The target is a single-stranded DNA-binding protein from Sphaerimonospora, possibly just one domain of it. The site spans several strands and their adjoining loops, and the binder is a nanobody. All structures and binding outcomes here are computed, not measured.

Target sequence: MHRNEVVLVGRLSMEPVHRDLPSGNVLTQWRLAVRRPAGHPGCQRSDAVECATFDDSVRDMLDGWRLDDVVEVEGALRRRWWRGGNRYEVEVSTARRVEEE

Starting nanobody: EVQLVESGGGLVQPGGSLRLSCAASGSIIDDNDMAWYRQAPGKGRELVAGISDTGKTAYADSVKGRFTISRDNAKNTLYLQMNSLRPEDTAVYYCAFTPYYGAPDDLETYWGQGTLVTVSS

Predicted starting complex, target first:
């Protein structure tokens, strides 16, 4: 019905960390650096994209990831509560390392 | 601003029941893992029950089968139904959550003021 789909390929800039929650869920969080397309001559920028999963099977997909690996994530954009306002993350449903061509 | 306000505590005999409520500001109940903790005199706070934003629940062994955590997102309210109460359930009960976001070392748990439950003859 509604559509919310995100696909990103980027460099792992924070390795996955895990936190046990009171519900019994495990929250896993990581970060990607995603380079922007060239906008101005000689100017390039990256975005830091927060990624998360509550799903054990997705967590298994992250096995062996190291800083600076190029990885692909698919998921949905989520707004999460934060004291200073809203924070957005990608809640990941699929993840894999990307092989160099 | 974060506001968590517990109510429903009181004095009850062993075997009795109470229902605790926690009124929360904004969409806190919807967006977070919520929990009830308790602190008995002279002891540390202990986790009693947790509920995820999707409704998954977990309970401390000492309360399984007797306590039920639930939420009503339309009312921004978290509940703890406590049945078959025992003297050892006497404690101040707190509604709490820890946001998903923040630096790992900066994650701060937010607590209500607490509501006293006393179980005695």
């Amino acid at each position: 019905m509604h559509r919310n789909e995100v696909v990103l390929v980027g460099r792992l800039s924070m390795e996955p960390v895990h936190r046990d929650l009171p519900s019994g869920n495990v929250l896993t969080q990581w970060r990607l650096a995603v380079r922007r397309p060239a906008g101005h001559p000689g100017c390039q920028r990256s975005d830091a994209v927060e990624c998360a999963t509550f799903d054990d099977s997705v967590r298994d997909m992250l096995d062996g990831w190291r800083l600076d690996d190029v990885v692909e994530v698919e998921g949905a954009l989520r707004r999460r509560w934060w004291r200073g306002g809203n924070r957005y993350e990608v809640e990941v449903s699929t993840a894999r390392r990307v092989e160099e061509e | 601003e974060v506001q968590l306000v517990e109510s429903g505590g009181g004095l009850v005999q062993p075997g009795g029941s109470l229902r605790l409520s926690c009124a929360a500001s904004g969409s806190i109940i919807d967006d977070n893992d919520m929990a009830w903790y308790r602190q008995a005199p002279g002891k540390g706070r202990e986790l009693v029950a947790g509920i995820s934003d999707t409704g998954k629940t977990a309970y401390a062994d000492s309360v399984k089968g007797r306590f039920t955590i639930s939420r009503d997102n339309a009312k921004n309210t978290l509940y703890l139904q406590m049945n078959s109460l025992r003297p050892e359930d006497t404690a101040v009960y707190y509604c709490a959550f820890t946001p998903y976001y923040g630096a790992p070392d900066d994650l701060e748990t937010y607590w209500g003021q607490g509501t006293l439950v006393t179980v005695s003859s």

Numbering runs sequentially along each chain, not by an antibody scheme, and residues belong to the nanobody unless marked as the target's. At the start, D33 in CDR1 hydrogen-bonds to target S23, while A35 and framework L47 rest against target P22. In CDR3, Y100 lies across target L21, L27, F54 and R80, and Y101 meets target E50, R80, W82 and R87.

The model suggests that S27→N with G102→P raises affinity for the target. Neither position had a steady contact. Now N27 in CDR1 grazes target R79 and P102 in CDR3 grazes target Q29, while Y101 gains a hydrogen bond to target R87 and D33 adds packing against target S23. Proline may steady the loop, though its share cannot be separated from the asparagine's. This mutant becomes the working design.

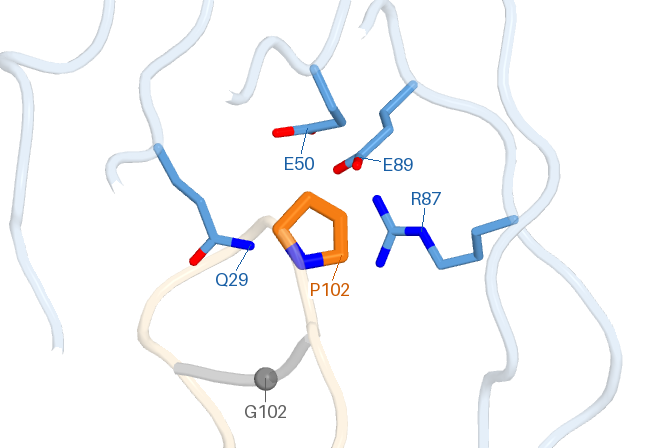
G102→P near target Q29, E50, R87 and E89, with the old binder laid onto the new pose, the old residue gray, the new one orange and target residues blue. In every panel, a dashed line is a polar contact in that particular model; some don't hold up in repeat predictions, and the text doesn't count them.

Per the model, G50→R with Y101→F probably impairs recognition severely. G50 in CDR2 only brushed target P22 and S23, and Y101 lay against target W82 and R87, hydrogen-bonding to the latter. The mutant cannot be placed reliably, so any cause is inferred: arginine may crowd the target loop, and phenylalanine lacks tyrosine's hydrogen-bonding hydroxyl. Neither swap is kept.

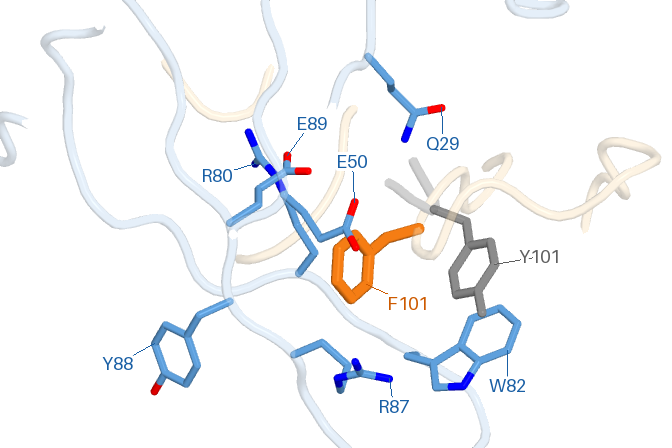
Y101→F among target residues including E50, R80, W82 and R87.

Set against the working design, the mutant with D33→Q and G50→K is a far weaker predicted binder. D33 sat against target L21, P22 and S23 and hydrogen-bonded to that serine's backbone and side chain. No dependable pose emerges now. Glutamine may be too long for that arrangement, and lysine again puts a long, positive side chain where glycine needed almost no room. Both are dropped.

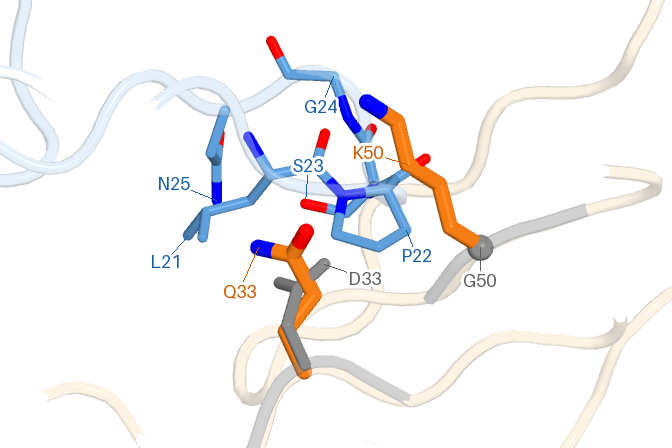
D33→Q and G50→K beside target L21 through N25, with the mutant laid onto the earlier design's pose.

Flagging N32→L with K56→L: predicted to be looser than the working design. Position 32 gives up its faint touch on target W81. In CDR2, the hydrogen bond from K56 to target N25 becomes simple packing by leucine, plausibly a poor trade against a polar amide. The working design stands.

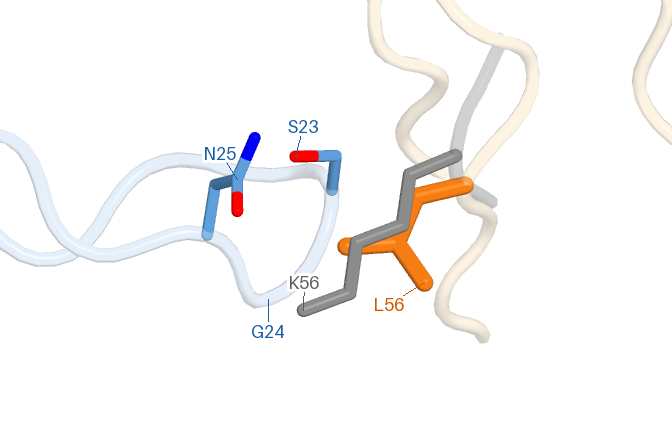
K56→L beside target S23, G24 and N25.

Should Y100→L and Y110→V be adopted, the target is expected to be held more weakly. L100 still covers target L21, L27 and F54 but misses target R80. Y110 leaned on target W81, whereas V110 only skims target R83, and D33 stops packing against target P22. A new salt bridge from E108 to target R83 apparently does not make up for the smaller side chains. Both tyrosines stay.

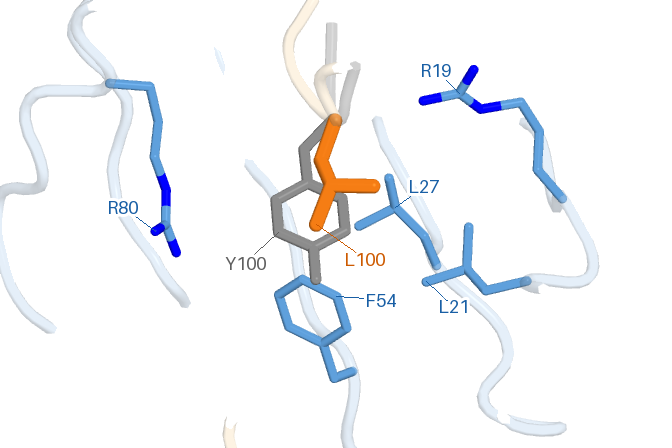
Y100→L with target R19, L21, L27, F54 and R80.

The model suggests that I51→Y with D105→N leaves affinity far lower than before. I51 in CDR2 hardly reached target S23, D105 in CDR3 had no steady partner, and the mutant has no trustworthy pose, so contacts do not explain the drop. One possibility is that the bulky tyrosine disturbs the nanobody's own packing beneath CDR2. The mutant is set aside.

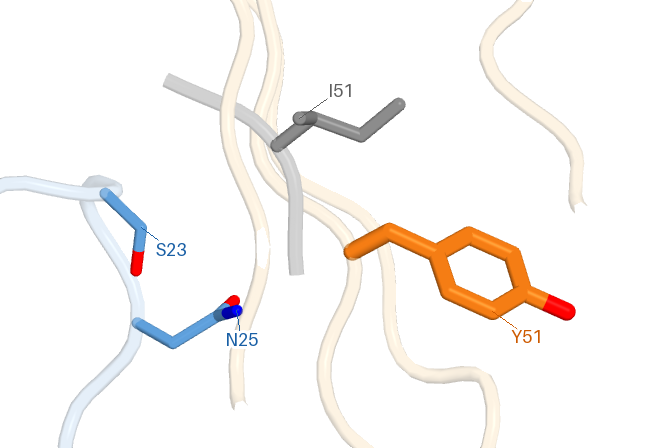
I51→Y near target S23 and N25.

Per the model, Y101→T with D106→P probably enhances recognition. T101 gives up tyrosine's contacts with target R87 but stays against target W82, and its backbone now hydrogen-bonds to target R19 and Q29. P106 brushes target R19, where aspartate made no steady contact. The Y100 backbone also bonds to target R87, P102 packs against that arginine, and A103 reaches target M14. In exchange, I28 leaves target W81 and P99 loses its backbone bond to target R19. CDR3 seems to settle differently along the target strands. Both swaps enter the working design.

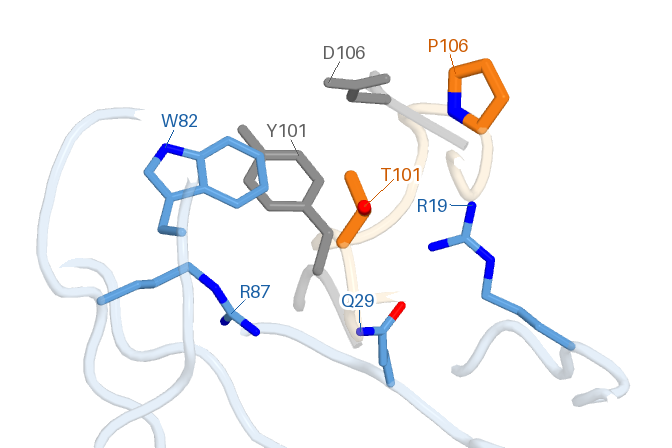
Y101→T and D106→P with target R19, Q29, W82 and R87.

The mutant with Y100→N and L107→S is computed to be a much weaker binder than the working design. Y100 covered target L21, L27, F54 and R80, and L107 lay along target R19. The model finds no convincing placement for the mutant. Small polar side chains presumably cannot replace that packing, especially over the target's hydrophobic patch. Neither goes forward.

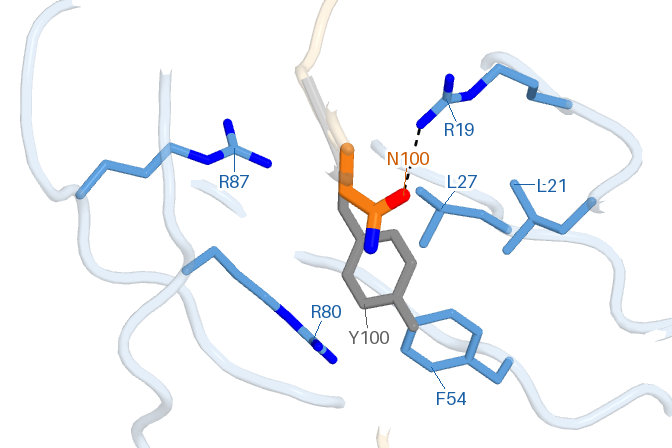
Y100→N among target residues including L21, L27, F54 and R80.

Flagging A58→T with D105→E: probably far looser than the working design, as modelled. A58 in CDR2 packed against target S23, and T58 hydrogen-bonds to its backbone instead. E105 keeps the backbone bond to target R19. Framework Y37 and L47 gain packing on target P22 and S23 respectively, but D33 loses target P22 and its bond to the target S23 backbone, and K56 loses a bond to the target G24 backbone. This shifted grip may be the cost, though neither swap can be singled out. Both are discarded.

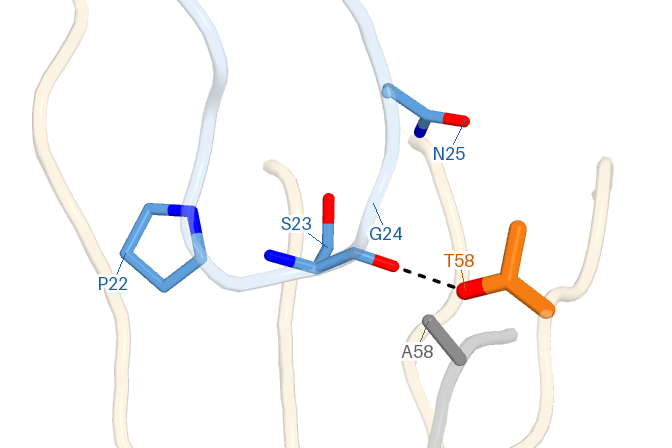
A58→T beside target P22, S23, G24 and N25.

Should N32→G and D105→S be adopted, the model expects the target to be held more tightly. The local contacts explain little: G32 loses a light touch on target W81, and S105 keeps the backbone bond to target R19. Elsewhere, D31 takes over from D53 in a salt bridge with target R80, P102 packs against that arginine, and I28 replaces V2 on target W81, while K56 lets go of the target G24 backbone. Glycine may give CDR1 the freedom to make this adjustment. Both swaps are carried forward.

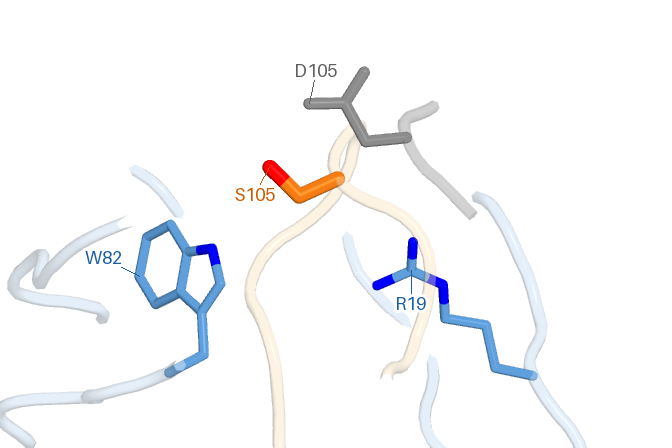
D105→S with target R19 and W82.

The model suggests that D31→L with L107→D lowers affinity. Position 31 trades its salt bridge with target R80 for packing on target W81, while position 107 trades packing on target R19 for a salt bridge with it. V2 and P99 gain contacts, but I28 leaves target W81, P102 leaves target W82, and A103 loses a backbone bond to target Q29. The new charge pair does not appear to repay these losses, and the working design is unchanged.

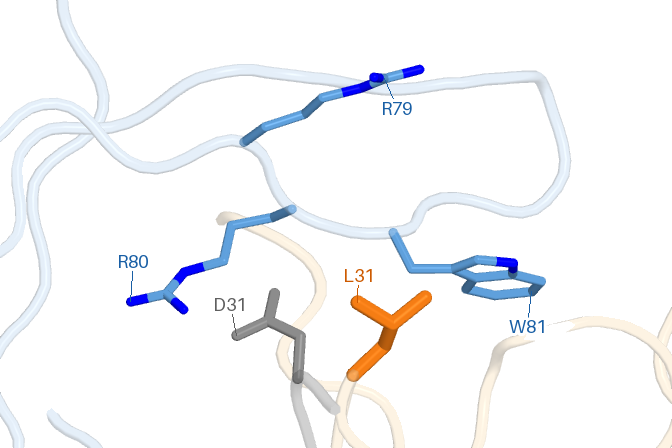
D31→L near target R79, R80 and W81.

Per the model, P102→G with P104→F probably impairs recognition. P102 was seated against target R80, W82 and E89, whereas glycine only skims target R19, Q29 and R87. P104 just reached target R19 and R31, while F104 packs against target M14, R31 and E50. Y110 also stops packing on target R83. The lost proline packing and a more flexible loop may outweigh the new aromatic contact. Both prolines stay.

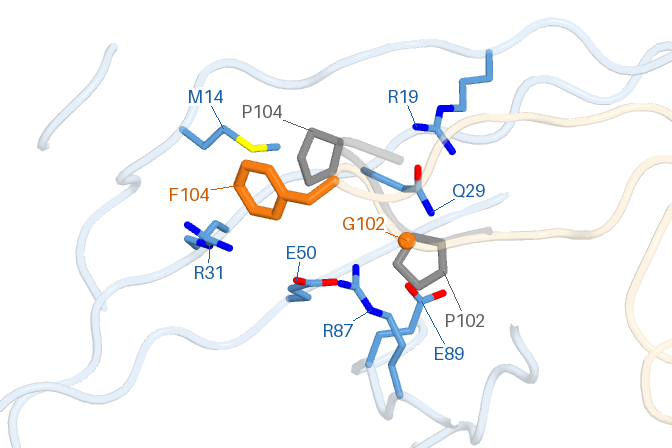
P102→G and P104→F among target residues including M14, Q29, R31, E50 and E89.

Set against the working design, the mutant with D33→F and Y100→N is a far weaker predicted binder. It removes both the carboxylate that bonded to target S23 and the ring that covered target L21, L27 and F54. Its pose is too uncertain to read new contacts from. Hydrophobic bulk at a polar spot and an amide on a hydrophobic patch are both plausible mismatches. Neither is retained.

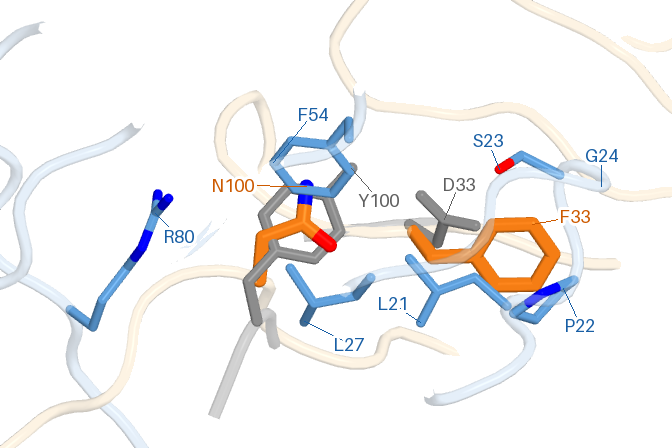
D33→F and Y100→N near target L21, P22, S23, L27 and F54, with the mutant laid onto the earlier design's pose.

Flagging D31→E with A35→I: predicted to be looser than the working design. E31 keeps the salt bridge with target R80 and adds packing there. I35 meets target P22 as alanine did, but L47 loses that proline, which suggests that the larger side chain crowds it out. Y110 loses packing on target R83 too. New contacts from K56 to target G24 and from A103 to target V17 and R31 seem insufficient, and the swaps are dropped.

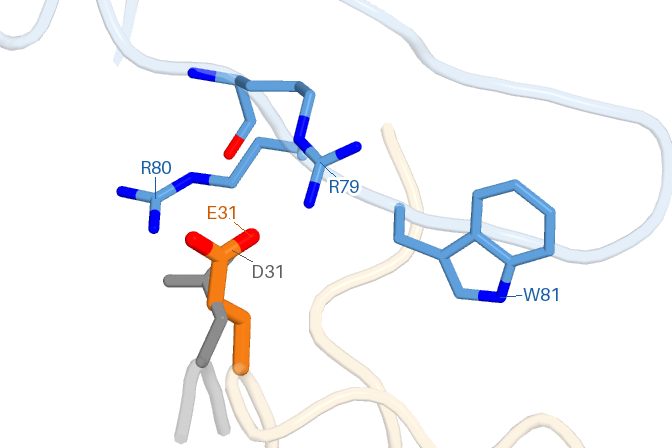
D31→E near target R79, R80 and W81.

Should I28→N and S105→R be adopted, the target is expected to be held about equally tightly. N28 keeps isoleucine's packing on target W81 and adds a hydrogen bond to it. R105 preserves the backbone bond to target R19 and reaches target W82. The cost of taking these polar groups out of water may offset the added contacts. The working design stays as it is.

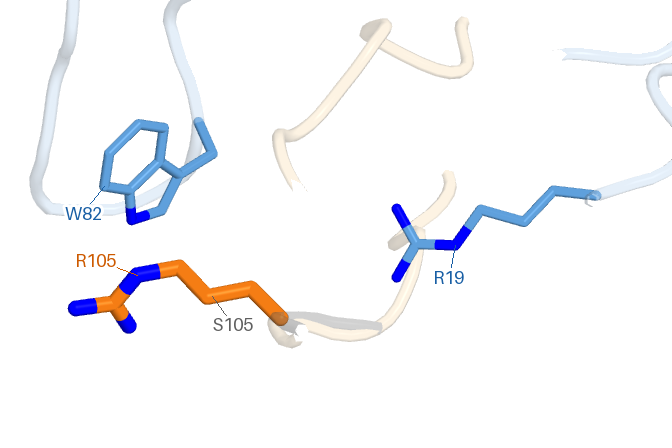
S105→R with target R19 and W82.

The model suggests that A58→T with S105→W leaves affinity about where it was. T58 packs against target S23 as alanine did. W105 keeps the backbone bond to target R19 and lies against target W82 and R87, while Y110 loses packing on target R83. Unlike in the earlier T58 mutant, D33 keeps its contacts, so the effect of threonine here seems to depend on the rest of the sequence. Neither swap is taken up.

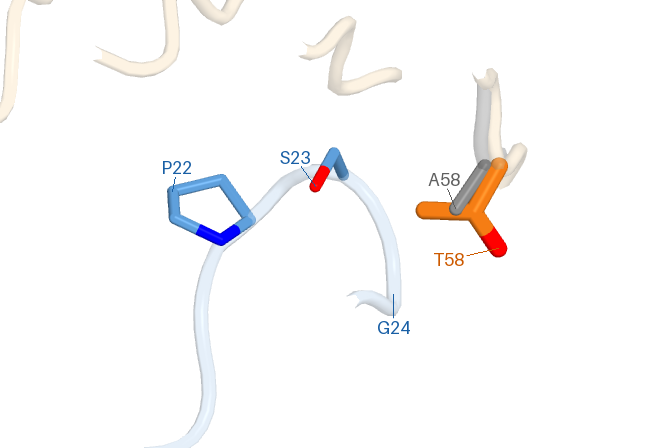
A58→T beside target P22, S23 and G24.

Per the model, D33→W with Y100→V probably impairs recognition greatly. D33 fitted closely against target L21, P22 and S23, and Y100 spanned target L21, L27 and F54, but no reliable pose forms with their replacements. Tryptophan is likely too large to reproduce aspartate's hydrogen bonds, and valine may be too short to cover the patch. Both are left out.

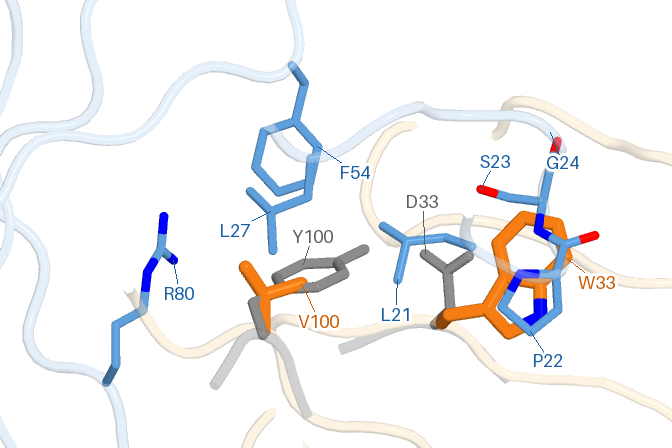
Y100→V and D33→W near target L21, P22, S23, L27 and F54, with the mutant laid onto the earlier design's pose.

The best design overall carries S27→N, N32→G, Y101→T, G102→P, D105→S and D106→P. It is predicted to bind far better than the starting nanobody, and its interface is modelled with confidence.

Final sequence: EVQLVESGGGLVQPGGSLRLSCAASGNIIDDGDMAWYRQAPGKGRELVAGISDTGKTAYADSVKGRFTISRDNAKNTLYLQMNSLRPEDTAVYYCAFTPYTPAPSPLETYWGQGTLVTVSS

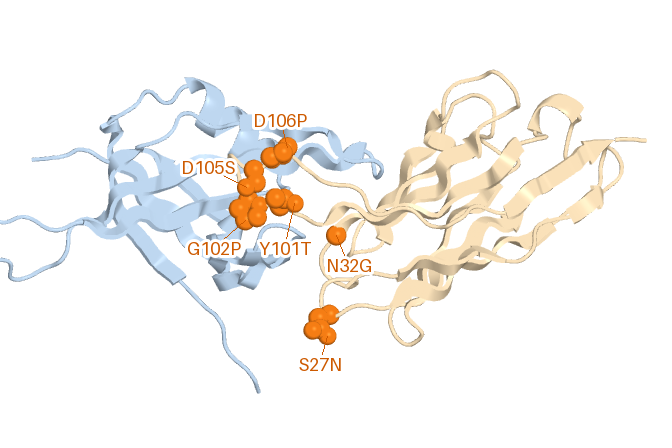
The whole final complex, with the target pale blue, the binder pale orange and side chains that differ from the start as orange spheres.

Against this target, the predictions favor a close fit around target P22 and S23, with aspartate at 33 for hydrogen bonds, small residues at 35, 50 and 58, and L47 alongside. They favor tyrosine at 100 over target L21, L27 and F54. They also favor a compact, proline-rich CDR3, with T101 and P102 against target W82 and the backbone of 101, 103 and 105 bonding to target R19 or Q29. Position 105 keeps its backbone bond with very different side chains, and extra bulk there brings no clear predicted gain. Around the edge, acidic D31 and E108 pair with target R80 and R83, while I28, L107 and Y110 pack against target W81, R19 and R83, respectively.

The predictions argue against long, positive side chains at 50, added bulk at 33, 35 or 51, smaller or nonaromatic residues at 100, leucine at 31 or 56, and removing the prolines at 102 and 104. Because every mutant combines swaps, each of these preferences is an inference. Overall, they favor preserving the fit at the target loop and the CDR3 backbone bonds over simply adding contacts.